# Minibinder replacements against a Thalassomonas type III secretion system chaperone

The target was a type III secretion system chaperone from Thalassomonas.

Target sequence: MEPLDKFKLLMADIGEVLKASSVVQFENGYWLIEYGDSELVWVYYHQQDDSFTLSGEAGAIEKQDQLELYKFFLTFNALGQEQRSVKTALSGSGDSCLLLGDYSAASLNTLEFSAIFFNFAEQMIHWRYLLKSWPTATSQDKQKLVDNISFMNPNMIRA

Starting binder: LEEFLARLEDPKDREFLRRAYDLIEGLLRIYGLGRGEITYEEFERLKRRFAEEIIAYIRARRQ

Backbone model:
Amino acid sequence: MEPLDKFKLLMADIGEVLKASSVVQFENGYWLIEYGDSELVWVYYHQQDDSFTLSGEAGAIEKQDQLELYKFFLTFNALGQEQRSVKTALSGSGDSCLLLGDYSAASLNTLEFSAIFFNFAEQMIHWRYLLKSWPTATSQDKQKLVDNISFMNPNMIRA
Amino acid sequence: LEEFLARLEDPKDREFLRRAYDLIEGLLRIYGLGRGEITYEEFERLKRRFAEEIIAYIRARRQ
């Protein structure tokens, strides 16, 4: 079975395992997952290396905080490149922070995908808290938020 | 994006399209354009196609 076809079969069955409101296949190896209270995650399958990306909206970036947060996103990405499964990016508009996770699809089953997905969703919760708290945080509180998310354990795949 | 938002009257549907589109545009820019997997012309075309598909999804789920 071709790797893409195997991934399509995985995605066709994953909705119940995730307890997602929907898992909808779009064209060209993209899926949109709706879960929880209006949460969205895009899934992109990379046919070239049998891998996939999870992309979710971590939260809005207030205009007055953009420079400070962009500097942190760059630092977070640079320092965690080998230790973290996720990285930050900007949405198409630049008004939101995206969380991106890149994972192998090789030998992946529904249990492993769900473990990856739930870990990604947990990281999104922590990022949302950071972004939501930032506009009213003191410098000391900002450092606590940075430390908490910077030292959060990388993704652990559990059965 | 504004062109596609105008096709929807419900504010909740507009917000869903905006969020979903903003996410996929970012993803296409990073993994499509950024990796050289698509041209800029293909990137623009795919953005429009995904906007159309998201609207279709929104309308289908309302029924």

All structures and binding outcomes here were computed, and none came from an assay.

## Round 1: R19I, A20M, R35N, F50Y

Relative to the starting design, these replacements made a far poorer predicted binder. No reliable complex emerged, so only the old contacts offered clues. Binder R19 had formed a salt bridge with target E57, A20 a backbone hydrogen bond with target W42, and F50 an aromatic cluster with target F26, Y30 and W42. Binder R35 had only grazed the target. Lost charge pairing or crowding near W42 may have hurt, and the starting design stayed.

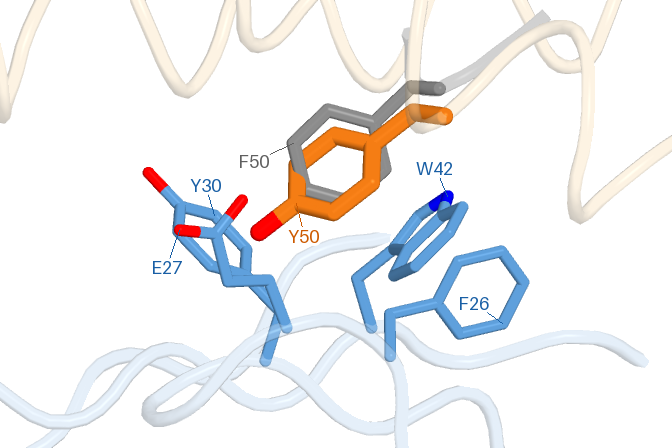
F50Y, with the old side chain in gray, the new in orange, and target F26, E27, Y30 and W42 in blue. Here and below, any dashes link polar atoms that lie close in one sampled model; some don't hold up in repeat predictions, and the text doesn't count them.

## Round 2: L28A, I54Y

This pair was a large predicted loss for binding and was dropped. Binder L28 had rested against target Y30, and I54 against target F26 and W42. The variant could not be placed confidently. Alanine may have removed useful packing, or tyrosine may have been too bulky beside the target's rings.

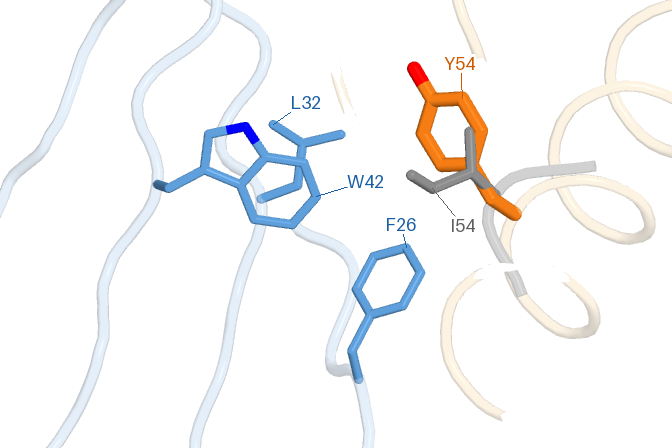
I54Y beside target F26, L32 and W42.

## Round 3: L23Q

As a variant of the running best, L23Q was a stronger predicted binder and was carried forward. Glutamine kept leucine's contacts with target W42, G56, E57 and L98 and added a hydrogen bond to target S55. An amide can fill similar space while pairing with a polar neighbor, which plausibly explained the gain.

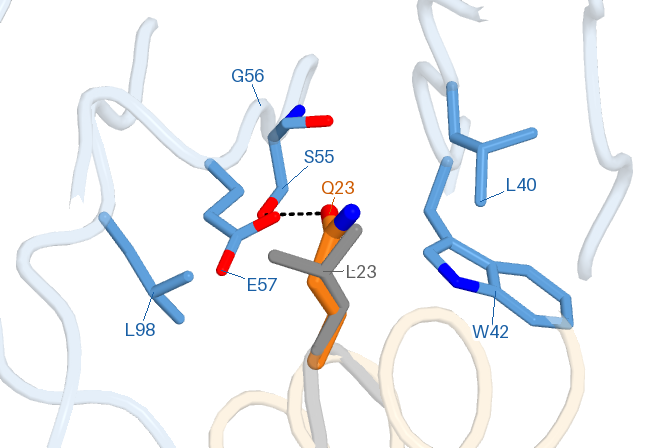
L23Q among target L40, W42, S55, G56, E57 and L98.

## Round 4: L28I, E53L

Relative to the running best, this pair gave a roughly equivalent predicted binder and was not kept. Binder I28 still met target Y30. Binder L53 kept the packing against target F26 and E27, shedding both a nearby like charge and a hydrogen bond to E27's backbone. Those effects may have offset each other. Binder Q23 also lost its bond to target S55.

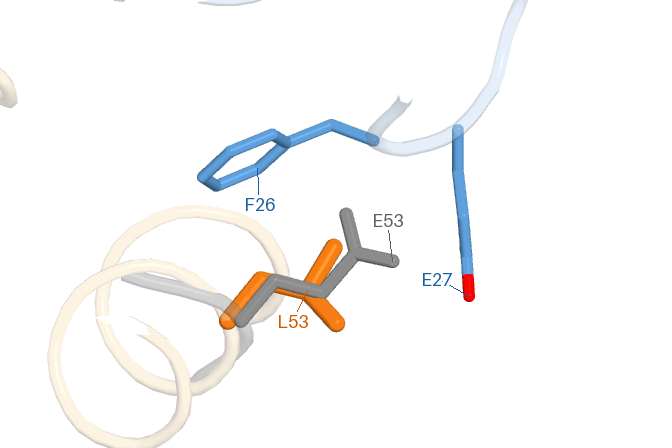
E53L beside target F26 and E27.

## Round 5: Q23L, I24V, L27I, G32L

This set was a predicted gain for binding and became the running best. The restored binder L23 lay against target L40, W42, S55, G56 and E57, with a backbone hydrogen bond to S55. Binder V24 retained target Y30 and W42, while I27 traded those rings for target Y44. Binder L32 also reached Y44, where glycine had made no steady contact.

Covering that tyrosine with nonpolar side chains may have helped, though no replacement was isolated. Elsewhere, binder R29 gained a hydrogen bond to target L90's backbone, and binder D22 lost its bonds to target S91 and G92.

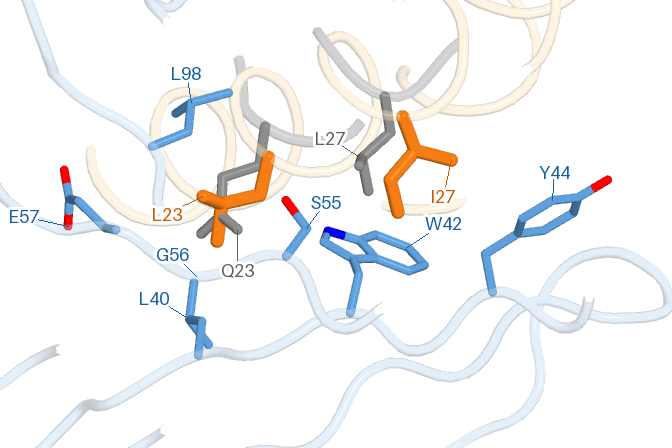
Q23L and L27I with target residues including W42, Y44 and S55.

## Round 6: F16T, D22E, R35Y, F50Y

This variant was a much weaker predicted binder and was discarded. Binder F16 had covered target L32, E34 and L40, whereas the small threonine only brushed L40. The longer binder E22 bonded to target S96 but brought negative charge near target E57. Binder Y50 lost contact with target W42, and Y35 found no steady partner. Reduced packing and charge repulsion were both plausible causes.

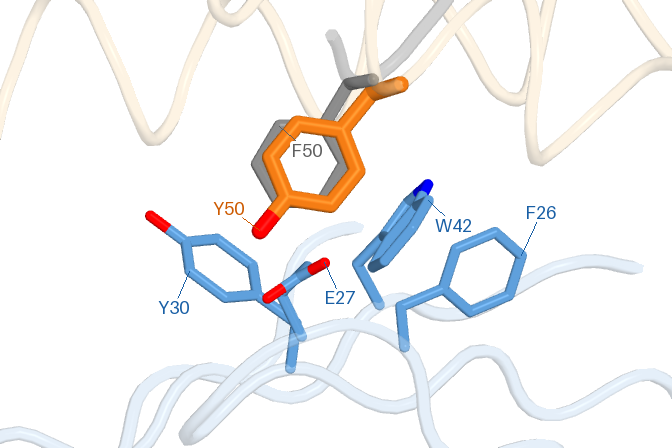
F50Y near target F26, E27, Y30 and W42.

## Round 7: R19N, R29L

Relative to the running best, these replacements made a far poorer predicted binder. Binder R19 had paired with target E57, leaned on L40 and bonded to S38's backbone, while binder R29 had bonded to target L90's backbone. Neither new residue held a steady contact, probably for lack of arginine's reach and charged tip. Both arginines stayed.

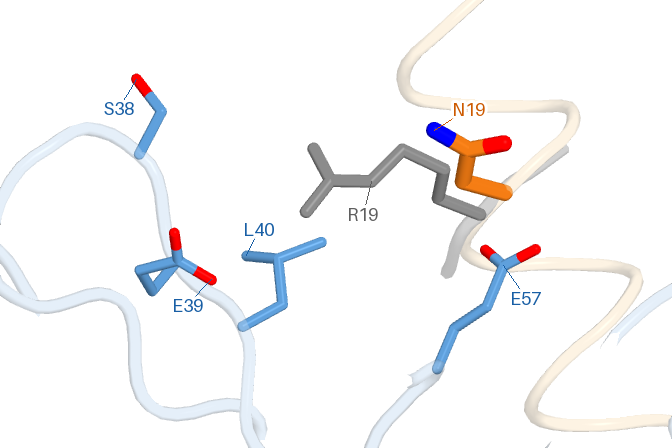
R19N near target S38, E39, L40 and E57.

## Round 8: Y31L, F50K

This pair was about binding-neutral in the prediction and was not adopted. Binder Y31 had sat against target H46, T53, L100 and D102 and hydrogen-bonded to D102, but leucine hardly reached that patch. Binder K50 left target W42, kept Y30 and bonded to E27's backbone. New contacts from binder I30 to target L100 and binder E37 to target H46 may have compensated.

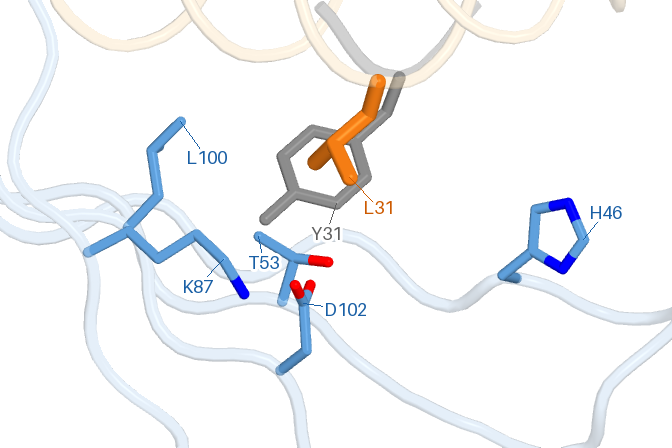
Y31L among target H46, T53, K87, L100 and D102.

## Round 9: F16M

As a variant of the running best, F16M was predicted to bind about equally well and was not kept. Methionine held on to target L40 but gave up L32 and E34, while binder Y57 picked up target L32. A flexible hydrophobic side chain apparently sufficed here.

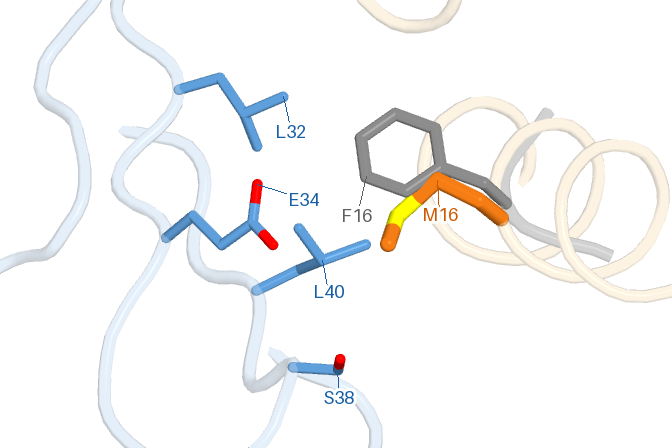
F16M beside target L32, E34, S38 and L40.

## Round 10: L28R, I54V

Relative to the running best, this pair made a much poorer predicted binder and was rejected. Binder R28 only skimmed target Y30, where leucine had packed. Valine, one carbon smaller than binder I54, lost target W42, and binder F16 and R19 also lost contacts. Together with round 2, this suggested a close size requirement at binder position 54, although position 28 changed both times.

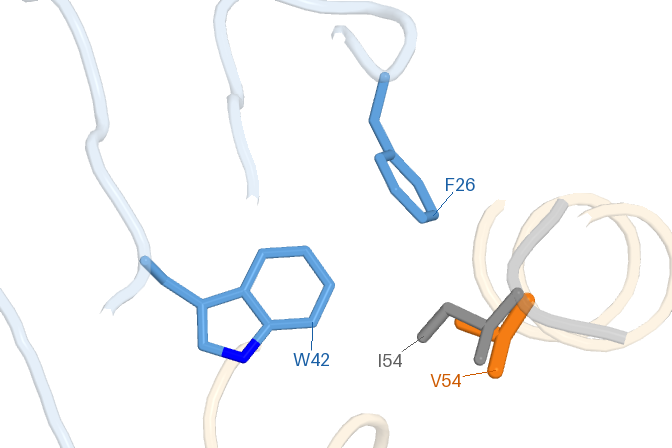
I54V beside target F26 and W42.

## Round 11: L1M, L46Q

These replacements were a predicted gain for binding and were carried forward. Neither leucine had contacted the target steadily, nor did binder M1, and Q46 only grazed target E27. Binder L28's packing against target Y30 and binder E53's against target E27 both faded. The contacts did not explain the improvement.

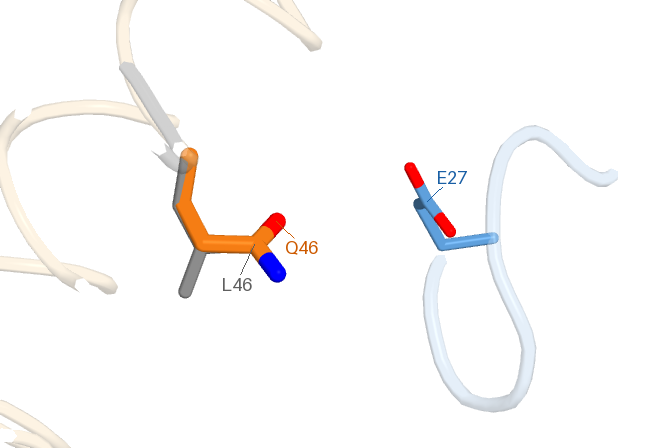
L46Q near target E27.

## Round 12: L28M, R61I

This variant was a weaker predicted binder than the running best and was dropped. Binder M28, like the leucine before it, made only glancing contact with target Y30. Isoleucine could not replace binder R61's salt bridge with target E34, which seemed the likelier cause.

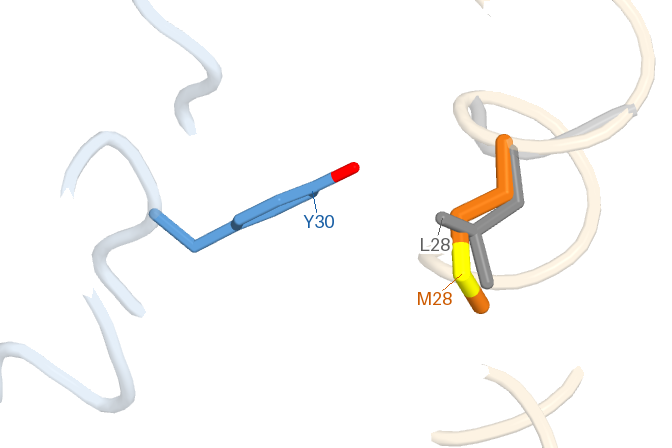
L28M beside target Y30.

## Round 13: R19K, I27F, E53Y, R61K

Relative to the running best, this set made a far poorer predicted binder and was discarded. Binder K61 preserved the salt bridge to target E34, but K19 lost the one to target E57. Binder F27 reached target Y30, Y44, H46 and T53, and binder Y53 bonded to target E27. Meanwhile, binder L23 lost its bond to target S55 and binder L32 left target Y44. The bulky F27 may have displaced its neighbors, compounding the lost salt bridge.

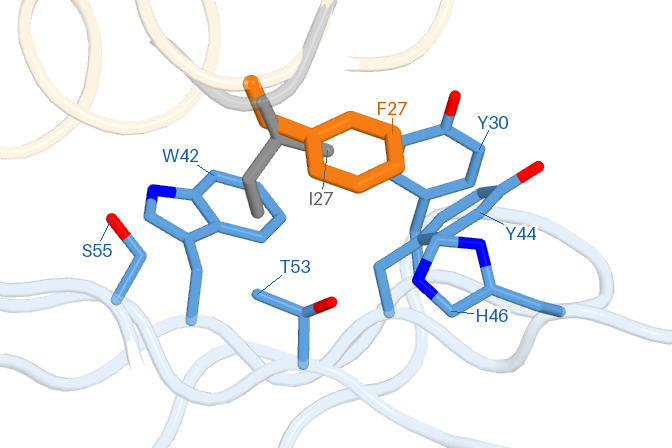
I27F among target Y30, W42, Y44, H46, T53 and S55.

## Round 14: F16M, L23A, F50Y, R61M

This combination was computed to be roughly binding-neutral, so the running best stayed. Binder A23 packed less widely but kept the backbone bond to target S55. Binder M16 retained only target L40, and M61 lost the salt bridge to target E34. Binder Y50 kept phenylalanine's partners and added target F26, perhaps offsetting those losses. Tyrosine was therefore tolerated there in this setting.

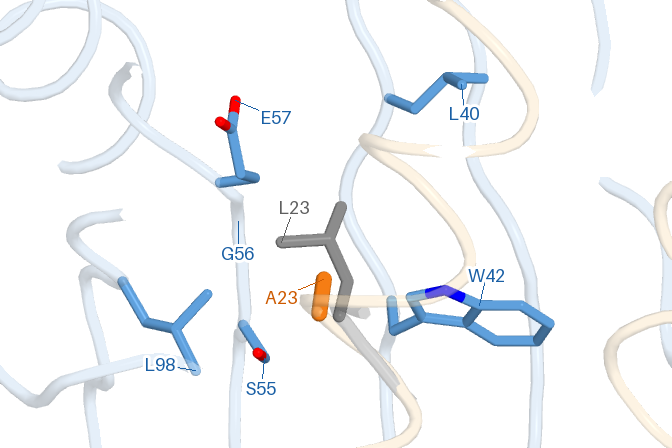
L23A among target L40, W42, S55, G56, E57 and L98.

## Round 15: L23F, V24T, R29S, Y31A

This variant was a much weaker predicted binder and was rejected. Binder F23 still touched target W42 and S55 but lost the backbone bond, and the more polar T24 lost target W42. Binder S29 and A31 made no steady contacts, giving up bonds to target L90, K87 and D102. Crowding at binder position 23 and lost contacts along that helix could both have contributed.

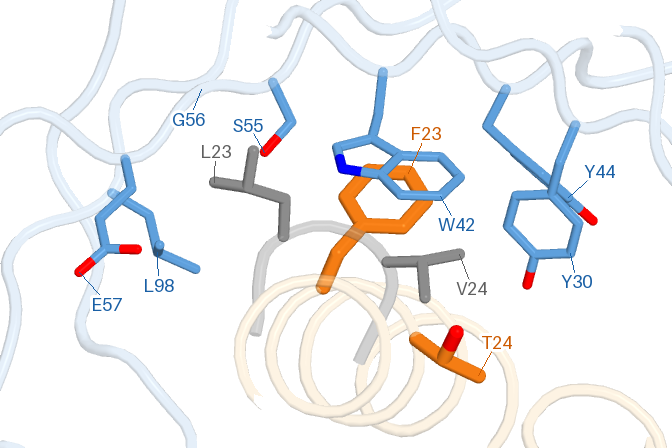
L23F and V24T with target residues including Y30, W42 and S55.

## Round 16: F16N, V24Y, G26I, E53K

Relative to the running best, these replacements made a far poorer predicted binder and were not kept. No dependable bound arrangement emerged. Lysine at binder position 53 might have suited target E27, but asparagine removed a hydrophobic ring from beside target L40. Added bulk at binder 24, facing target Y30 and W42, or at binder 26, near target L98, may have kept the helix from seating.

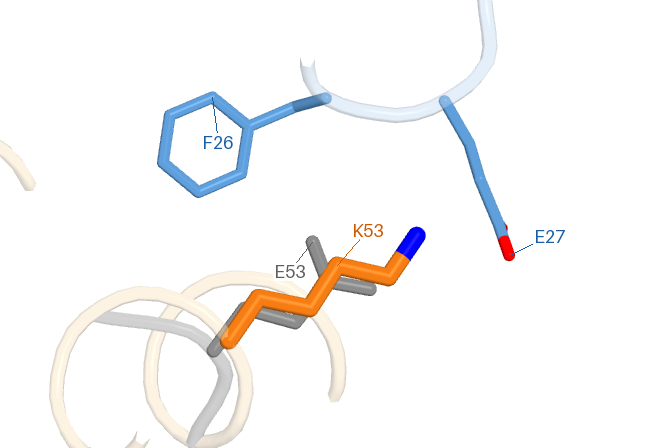
E53K beside target F26 and E27.

## The resulting design: L1M, I24V, L27I, G32L, L46Q

The overall best came from round 11. It had a confidently modelled interface and was predicted to bind far better than the start.

Final binder: MEEFLARLEDPKDREFLRRAYDLVEGILRIYLLGRGEITYEEFERQKRRFAEEIIAYIRARRQ

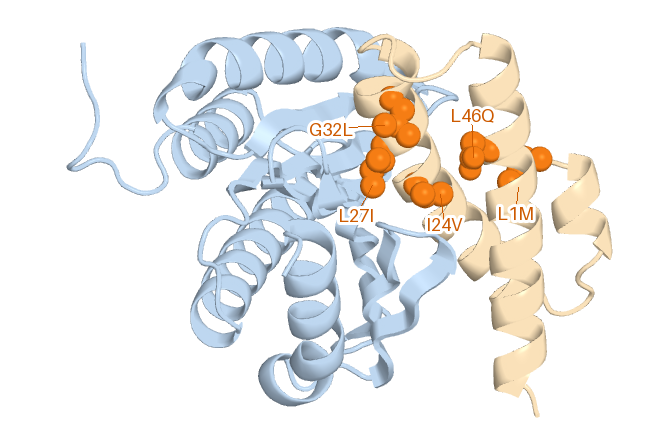
The final complex, with the target pale blue, the binder pale orange, and side chains differing from the start as orange spheres.

## What the predictions favored

Binder helices 2 and 3 carried the interface, mostly against the target's strands. The predictions favored compact hydrophobic residues over the target's aromatics: binder V24 and I54 on target W42, and binder I27 and L32 on target Y44. Binder position 16 accepted phenylalanine or methionine, and position 23 accepted leucine, glutamine or alanine, depending on context. Binder Y31 and F50 made broad contacts but could be replaced together at little predicted cost.

Around that core, the favored design paired binder R19 with target E57, R61 with target E34, and R29 with target L90's backbone. Binder R49 paired with target E27, and binder Y57 bonded to target S22 and E34, though neither was varied.

The predictions argued against replacing binder R19, putting small polar residues at 16, resizing 54, placing aromatic rings at 23, 24 or 27, or extending negative charge toward target E57. Each of those warnings was inferred from replacements made in combination.